Engineer: The target is an RloB domain-containing protein from the Bacteroidota/Chlorobiota group, possibly just one domain of it: MKPIFFVFCEGKTEEAYSNFLKQKYGIPIKIKTKIIGQEISGKIIANHKREIQKGNYSKDDKVFLMYDIDSAEILSRLQNIPEAIILASNPCVELWFLLHYRDQNAHITSSQCTRELKGVNPQYEKGALNRTLEAALNSGQTDAAERAKNKAEYSNPSSTVYKLIDELEKVKK

The starting design is an antibody Fv: VH: QVQLVQSGAEVRKPGASVKVSCKASGDTFRTKGYSWVRQAPGQGLEWMGGIVPVTGIANYAQAFQGRVTITANESTSTAYMELSSLRSEDTAIYYCARGENNVTLLIYWGAGTLVTVSS VL: DIQMTQSPSTLSASIGDRVTITCRASEGISIFLAWYQQKPGKAPKLLIYKADTLQSGAPSRFSGSGSGTDFTLTISSLQPDDFATYYCQQGLELPATFGGGTKLEIK

Backbone model:
């Protein structure tokens, strides 16, 4: 039986990216969005898994928390959730997208990330993945993961979103 | 190999404070969860609180709120627990324990530190 | 806080017996239950996590089951080394909470 990947996230950008990966890998990814980082909890996760699986437990399923961490409070909350894989981007998920185009080592704000991403992808809008961005996400995935792995975890800048890629690669064959 | 080395036994009078250290080695310190668990003589285990050093944010059980302070020093890979306003009921072994990325699963344990509170 | 009720508080059994210890949570904790073994004068040792997953190095005669509120630890054939106190612990939310313990005695 194939494992189910549960992705919890706050906004449409993370949802769009998770859907992109779902299509790319052909693996069952269940996306739950509109849960803000201040509210996500182990009980919320357990309830959603239970609804989708009709009460059936599966220990092979994986839980991913895809959130921007611009405060220690958000990170602390995510870390206290049991058996969840944290997909945190500091300052924001646009940093993860930017790493598909080029490296980033200097401190960067969320607004600067968006500006830099629009510099290499002028059609970029929050909440959607345009075709050029999808192409970059495909062709630059290996480079992005390597760049991200070389960052100090949870520092500015960093992203652990590559951990979702790592898990998808383990199960695709 | 992961090791948690705790500071030695302490004797204190009621009303004093005690600070116990837990030096971690053999793995990354910054992103792991470090918890403190006490056990009074003949009693069960009681989770006091924990910290993940990278956040600098400690979480405490309600019974210890206001009396316990948990901190971490990344440069020395050491977690600390300080308990104030000691009472005789605080006589116990205090364990530090480490999880993987949180403070709720306790995979590696220190040997414990006996704290005796007596007049 | 989630309370963990463990039973029995004391259990006497002979070598070779099948032993079952139970643990009940005051509210649903999904699968986030751990079992610890503690011998006199020693720190606790993780045996089982996620309700049924055996920790590396733990003997295969230990097994766990359950989800939601009701959990069991089973020793399929009791050995002399198994005399200890066993604690369940929920890890779904803070504060982490332990059961009161089950002291397993020979005879």

How does it sit?

Analyst: Every structure and binding change here is a computer prediction rather than an observation. H: and L: mark the antibody's heavy and light chains, numbered sequentially, and unprefixed residues are the target's.

In CDR-H2, H:Val52, H:Thr55 and H:Ile57 rest against the helix running from Ala72 to Gln79. In CDR-H1, H:Arg30 and H:Thr31 meet the Glu153 to Ser155 loop. The light chain forms salt bridges with Lys43, Lys59 and Glu83, and lays hydrophobic side chains against Tyr57, Asn80 and Pro82.

Engineer: What does H:Thr55Val do in CDR-H2?

Analyst: It comes out behind in the prediction. Valine keeps threonine's contacts with Leu75 and Ser76 and adds Ala72, while H:Thr31 loses Tyr154. New hydrogen bonds appear elsewhere, so the contacts don't clearly explain the decline. The starting design remains the current lead.

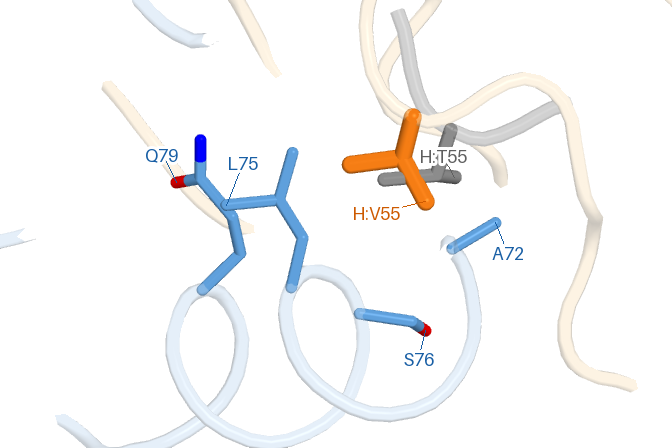
H:Thr55Val beside Ala72, Leu75, Ser76 and Gln79, with the old side chain gray, the new one orange and target residues blue. Each close-up shows one of several predicted models, with close polar atoms joined by dashes; some don't hold up in repeat predictions, and the text doesn't count them.

Engineer: And L:Glu93Trp, in CDR-L3?

Analyst: Computed binding goes down sharply. Tryptophan still lies against Lys43 but cannot form glutamate's salt bridge, and the bridge from L:Glu27 to that lysine disappears too. Lys43 seems to prefer acidic partners to a large ring.

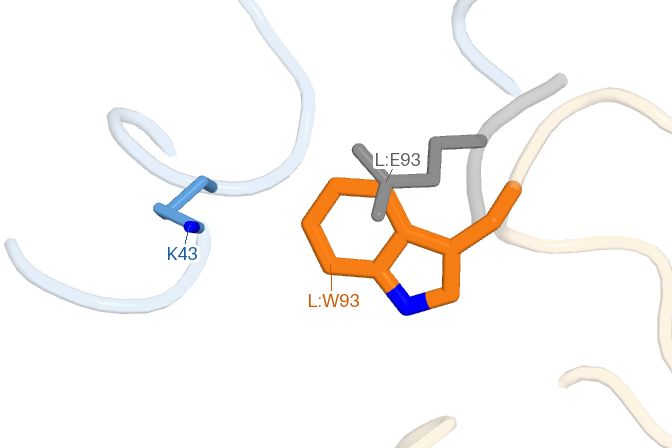
L:Glu93Trp next to Lys43.

Engineer: What about H:Asn101Lys in CDR-H3?

Analyst: That is predicted to be helpful, and it becomes the current lead. Asparagine only grazes Gln79. The longer lysine also brushes Ala84, and neighbouring H:Asn102 settles against Asn80. Reach may matter, though such light contacts explain little.

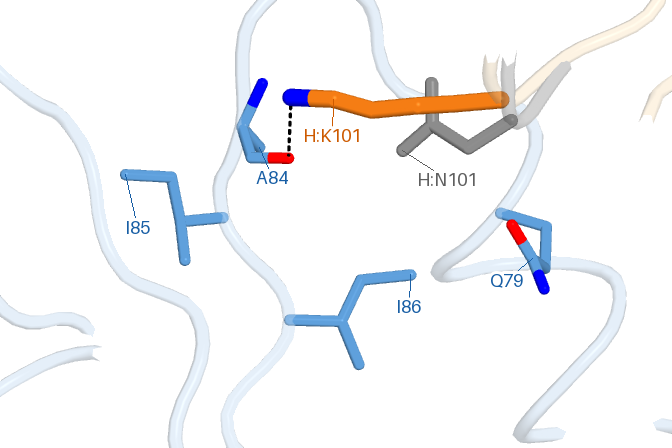
H:Asn101Lys with Gln79, Ala84, Ile85 and Ile86.

Engineer: Suppose L:Ile31Leu in CDR-L1 is paired with L:Leu94Gln in CDR-L3?

Analyst: The pair is expected to hurt, so neither stays. Position 31 touches Tyr57 either way. Glutamine trades leucine's packing against Asn80 for a hydrogen bond, and L:Glu93 loses its packing with Lys43. This step alone cannot assign the blame.

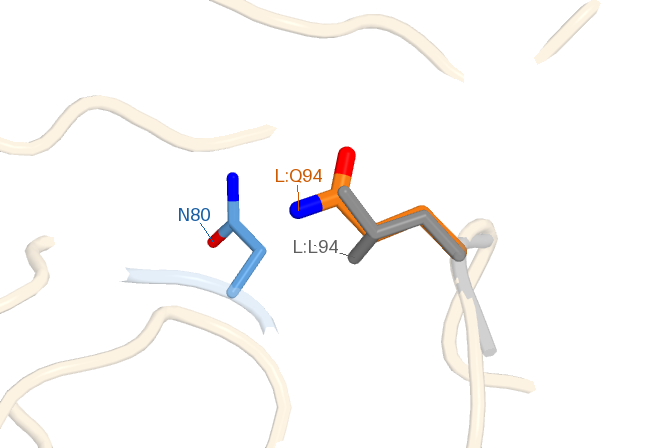
L:Leu94Gln beside Asn80.

Engineer: How does H:Thr55Asp fare?

Analyst: It is predicted to destabilize the complex badly. The variant has no reliable placement, so its contacts are unknown. A charge may be costly where threonine lies against Leu75 and Ser76. Since valine also falls short, this spot may suit a small side chain that is polar but neutral.

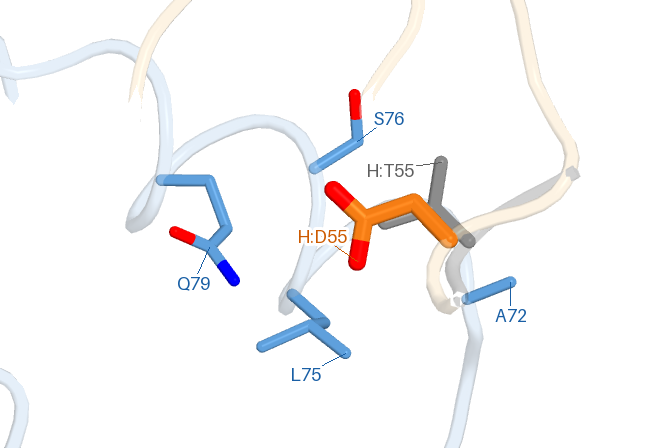
H:Thr55Asp laid onto the earlier design's pose, near Ala72, Leu75, Ser76 and Gln79.

Engineer: And L:Leu94Gln by itself?

Analyst: Computed binding goes down. Glutamine again hydrogen-bonds to Asn80, while H:Asn102 loses its packing there and L:Glu93 loses its packing with Lys43. The bond apparently does not repay leucine's fit, and this mutation could account for the earlier pair's decline.

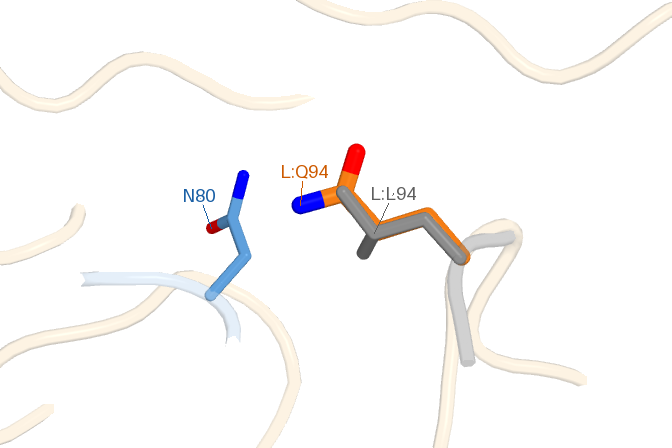
L:Leu94Gln alone, with Asn80.

Engineer: What happens with H:Asn102Gly in CDR-H3?

Analyst: It comes out ahead in the prediction and joins the current lead. The side chain that touched Asn80 is gone, but glycine's backbone hydrogen-bonds to the backbone of Gln79. H:Lys101 now rests against Gln79 and bonds to the backbone of Leu78. Glycine's small size and flexibility probably let the loop nestle closer.

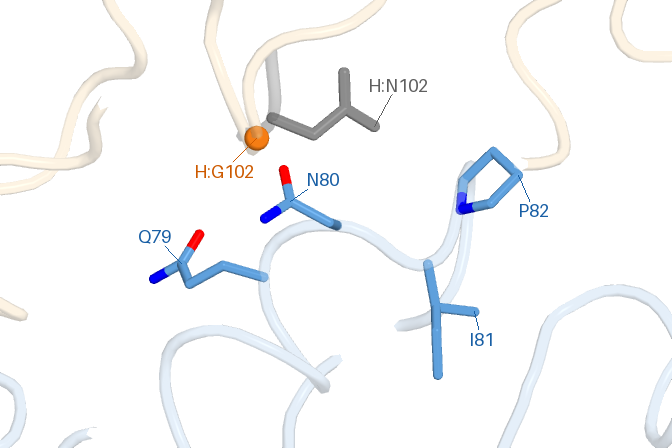
H:Asn102Gly near Gln79, Asn80, Ile81 and Pro82.

Engineer: What of H:Thr31Asp in CDR-H1 with L:Asp52Glu in CDR-L2?

Analyst: Together they are predicted to be harmful and are dropped. Threonine's contact with Tyr154 gives way to a negative charge near Glu153, and H:Arg30 loses its bond to Ser155. On the light chain, the longer glutamate only skims Lys59, where aspartate makes a salt bridge. Charge repulsion, the lost bridge or both could be responsible.

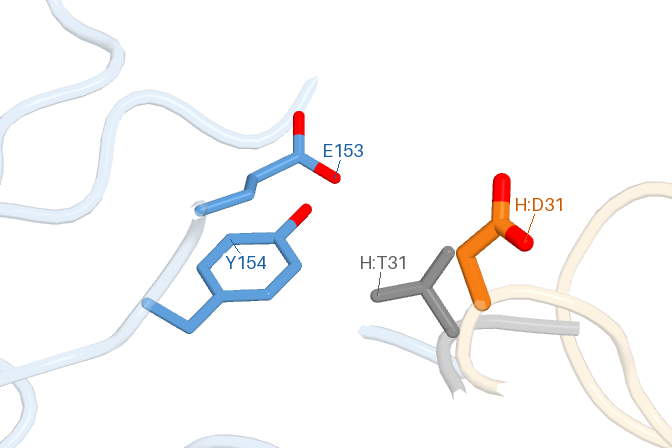
H:Thr31Asp beside Glu153 and Tyr154.

Engineer: And L:Ser30Glu with L:Ile31Trp, both in CDR-L1?

Analyst: They are predicted to stabilize the complex, and both enter the current lead. Serine hardly reaches Ala46, whereas glutamate lies against Ala46 and Tyr57, hydrogen-bonds to Tyr57 and forms a salt bridge with Lys49. Tryptophan extends isoleucine's Tyr57 contact across Ser58 and Lys59. Some heavy-chain bonds go, including that of H:Gly102 to Gln79, while H:Asn59 gains one to Asn80. Broader coverage and charge pairing plausibly help, but this step cannot divide the credit.

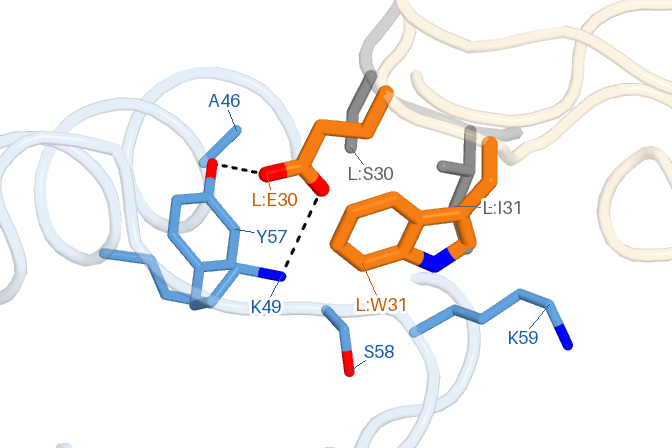
L:Ser30Glu and L:Ile31Trp with Ala46, Lys49, Tyr57, Ser58 and Lys59.

Engineer: What does L:Phe32Tyr do in that same loop?

Analyst: Computed binding is about unchanged, so phenylalanine stays. Either ring lies against Pro82 and Glu83, and tyrosine adds a hydrogen bond to Glu83. That bond may merely replace bonds both groups would make with water.

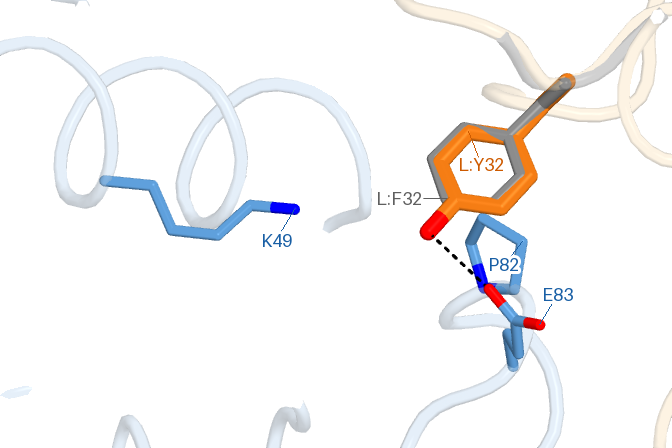
L:Phe32Tyr with Lys49, Pro82 and Glu83.

Engineer: How about H:Val52Ile in CDR-H2?

Analyst: It is predicted to be harmless but no real gain, and valine is kept. Both branched side chains meet Gln79. CDR-H3 regains backbone bonds to Gln79 and Asn80, while H:Lys101 loses Leu78 and Ala84, so the shifts may cancel.

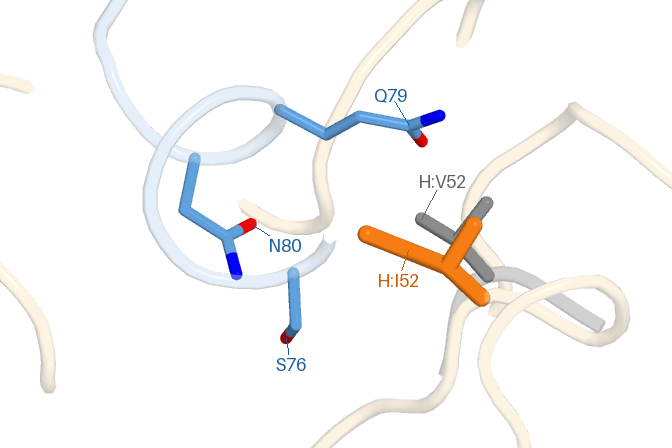
H:Val52Ile near Ser76, Gln79 and Asn80.

Engineer: And L:Lys50Tyr in CDR-L2?

Analyst: The prediction comes out about level, leaving the current lead as it is. Lysine by now lies against Glu83 without its initial salt bridge, and tyrosine does likewise. Nearby, L:Trp31 gains a hydrogen bond to Glu83 and L:Thr53 one to Lys59. A positive charge seems dispensable here.

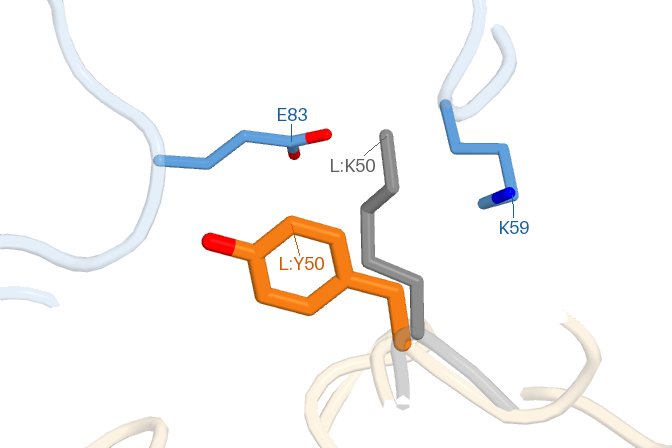
L:Lys50Tyr with Lys59 and Glu83.

Engineer: What if L:Glu30Leu is made in CDR-L1?

Analyst: That is expected to hurt, so glutamate stays. Leucine preserves the packing against Ala46 and Tyr57 but gives up the Lys49 salt bridge and the Tyr57 hydrogen bond. This suggests the carboxylate contributes something that bulk cannot.

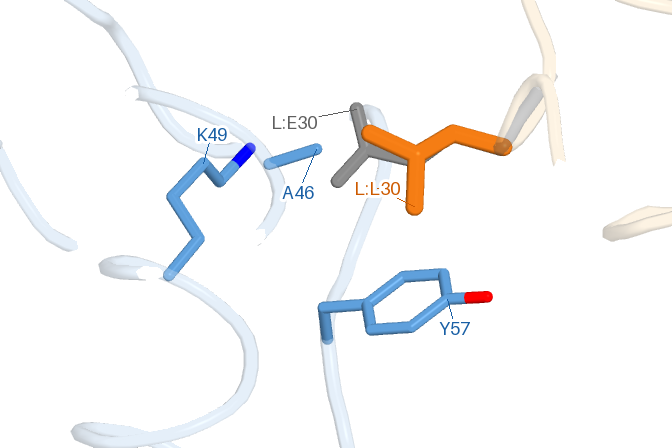
L:Glu30Leu among Ala46, Lys49 and Tyr57.

Engineer: What about H:Thr31Asn together with L:Trp31Ser?

Analyst: The pair comes out far behind in the prediction. Asparagine replaces packing against Glu153 and Tyr154 with a hydrogen bond to Glu153. Serine keeps no stable hold on the Tyr57 to Lys59 stretch that tryptophan covers, and L:Glu30 loses Tyr57 as well. Stripping that patch is a likely cause, though the heavy-chain mutation may share the blame.

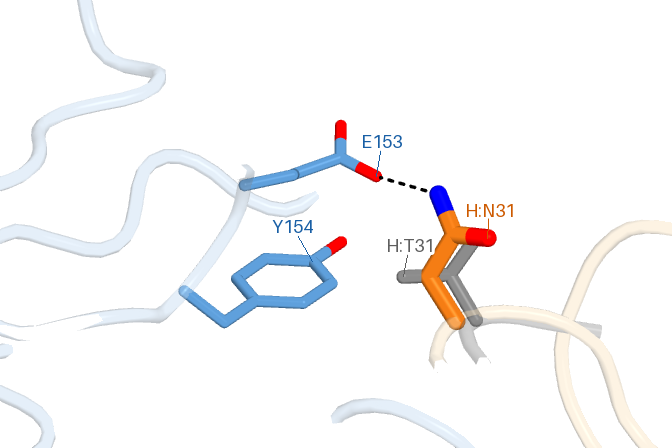
H:Thr31Asn next to Glu153 and Tyr154.

Engineer: How does L:Lys50Arg compare?

Analyst: Computed binding hardly moves, and lysine is retained. Arginine adds a salt bridge with Glu83, plus packing and hydrogen bonds with Lys59. The contacts don't explain why this brings nothing, but with lysine, tyrosine and arginine all comparable, the position looks tolerant.

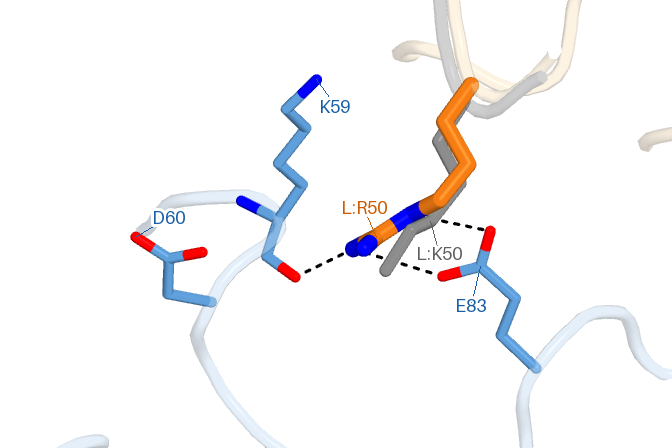
L:Lys50Arg with Lys59, Asp60 and Glu83.

Engineer: And H:Val54Tyr in CDR-H2 with L:Asp52Trp in CDR-L2?

Analyst: They are predicted to be very harmful. Tyrosine keeps valine's contact with Tyr154, reaches Leu75 and hydrogen-bonds to Gln79. However, H:Arg30 loses Glu153, H:Thr31 loses Tyr154 and H:Val52 loses Gln79, which hints at crowding. Tryptophan touches Lys59 but forfeits aspartate's salt bridge. Either mutation could drive the drop.

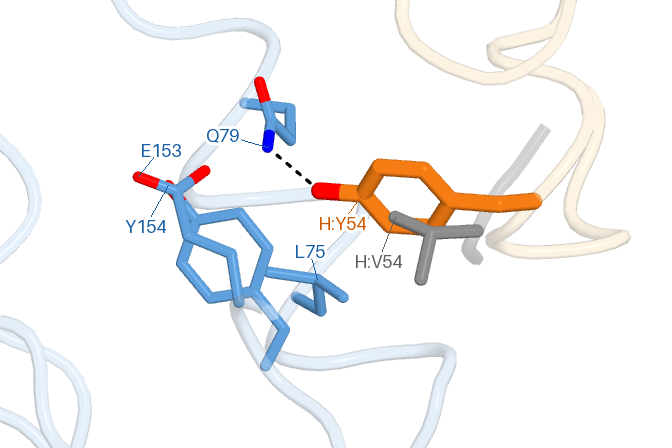
H:Val54Tyr amid Leu75, Gln79, Glu153 and Tyr154.

Engineer: Which design is best overall?

Analyst: The one carrying H:Asn101Lys, H:Asn102Gly, L:Ser30Glu and L:Ile31Trp. It comes out far ahead of the start in the prediction, and its interface is modelled with confidence. Its sequence is: VH: QVQLVQSGAEVRKPGASVKVSCKASGDTFRTKGYSWVRQAPGQGLEWMGGIVPVTGIANYAQAFQGRVTITANESTSTAYMELSSLRSEDTAIYYCARGEKGVTLLIYWGAGTLVTVSS VL: DIQMTQSPSTLSASIGDRVTITCRASEGIEWFLAWYQQKPGKAPKLLIYKADTLQSGAPSRFSGSGSGTDFTLTISSLQPDDFATYYCQQGLELPATFGGGTKLEIK

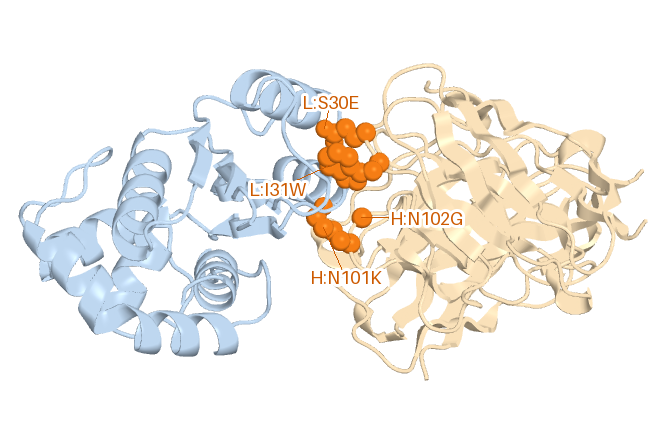
The whole final complex, with the target pale blue, the binder pale orange and side chains that differ from the start as orange spheres.

Engineer: So what does this target want from a binder?

Analyst: The predictions favor acids facing its lysines: L:Glu30 at Lys49, L:Glu27 and L:Glu93 around Lys43, and probably the short L:Asp52 at Lys59. They also favor hydrophobic cover, with leucine at L:94 against Asn80, phenylalanine or tyrosine at L:32 against Pro82, and probably tryptophan at L:31 across Tyr57 to Lys59.

On the heavy chain, they favor the long H:Lys101, which ends up bonding to the backbones of Leu78, Gln79 and Ile81, with the small H:Gly102 beside it. Threonine suits H:55 against Leu75 and Ser76. H:52 accepts valine or isoleucine, and L:50 has some latitude.

The predictions argue against charge at H:55, against swapping those acids for hydrophobic side chains, and against trading snug packing for a hydrogen bond. An acid near Glu153 and a large ring at H:54 are also suspect, though both appear only in paired mutations.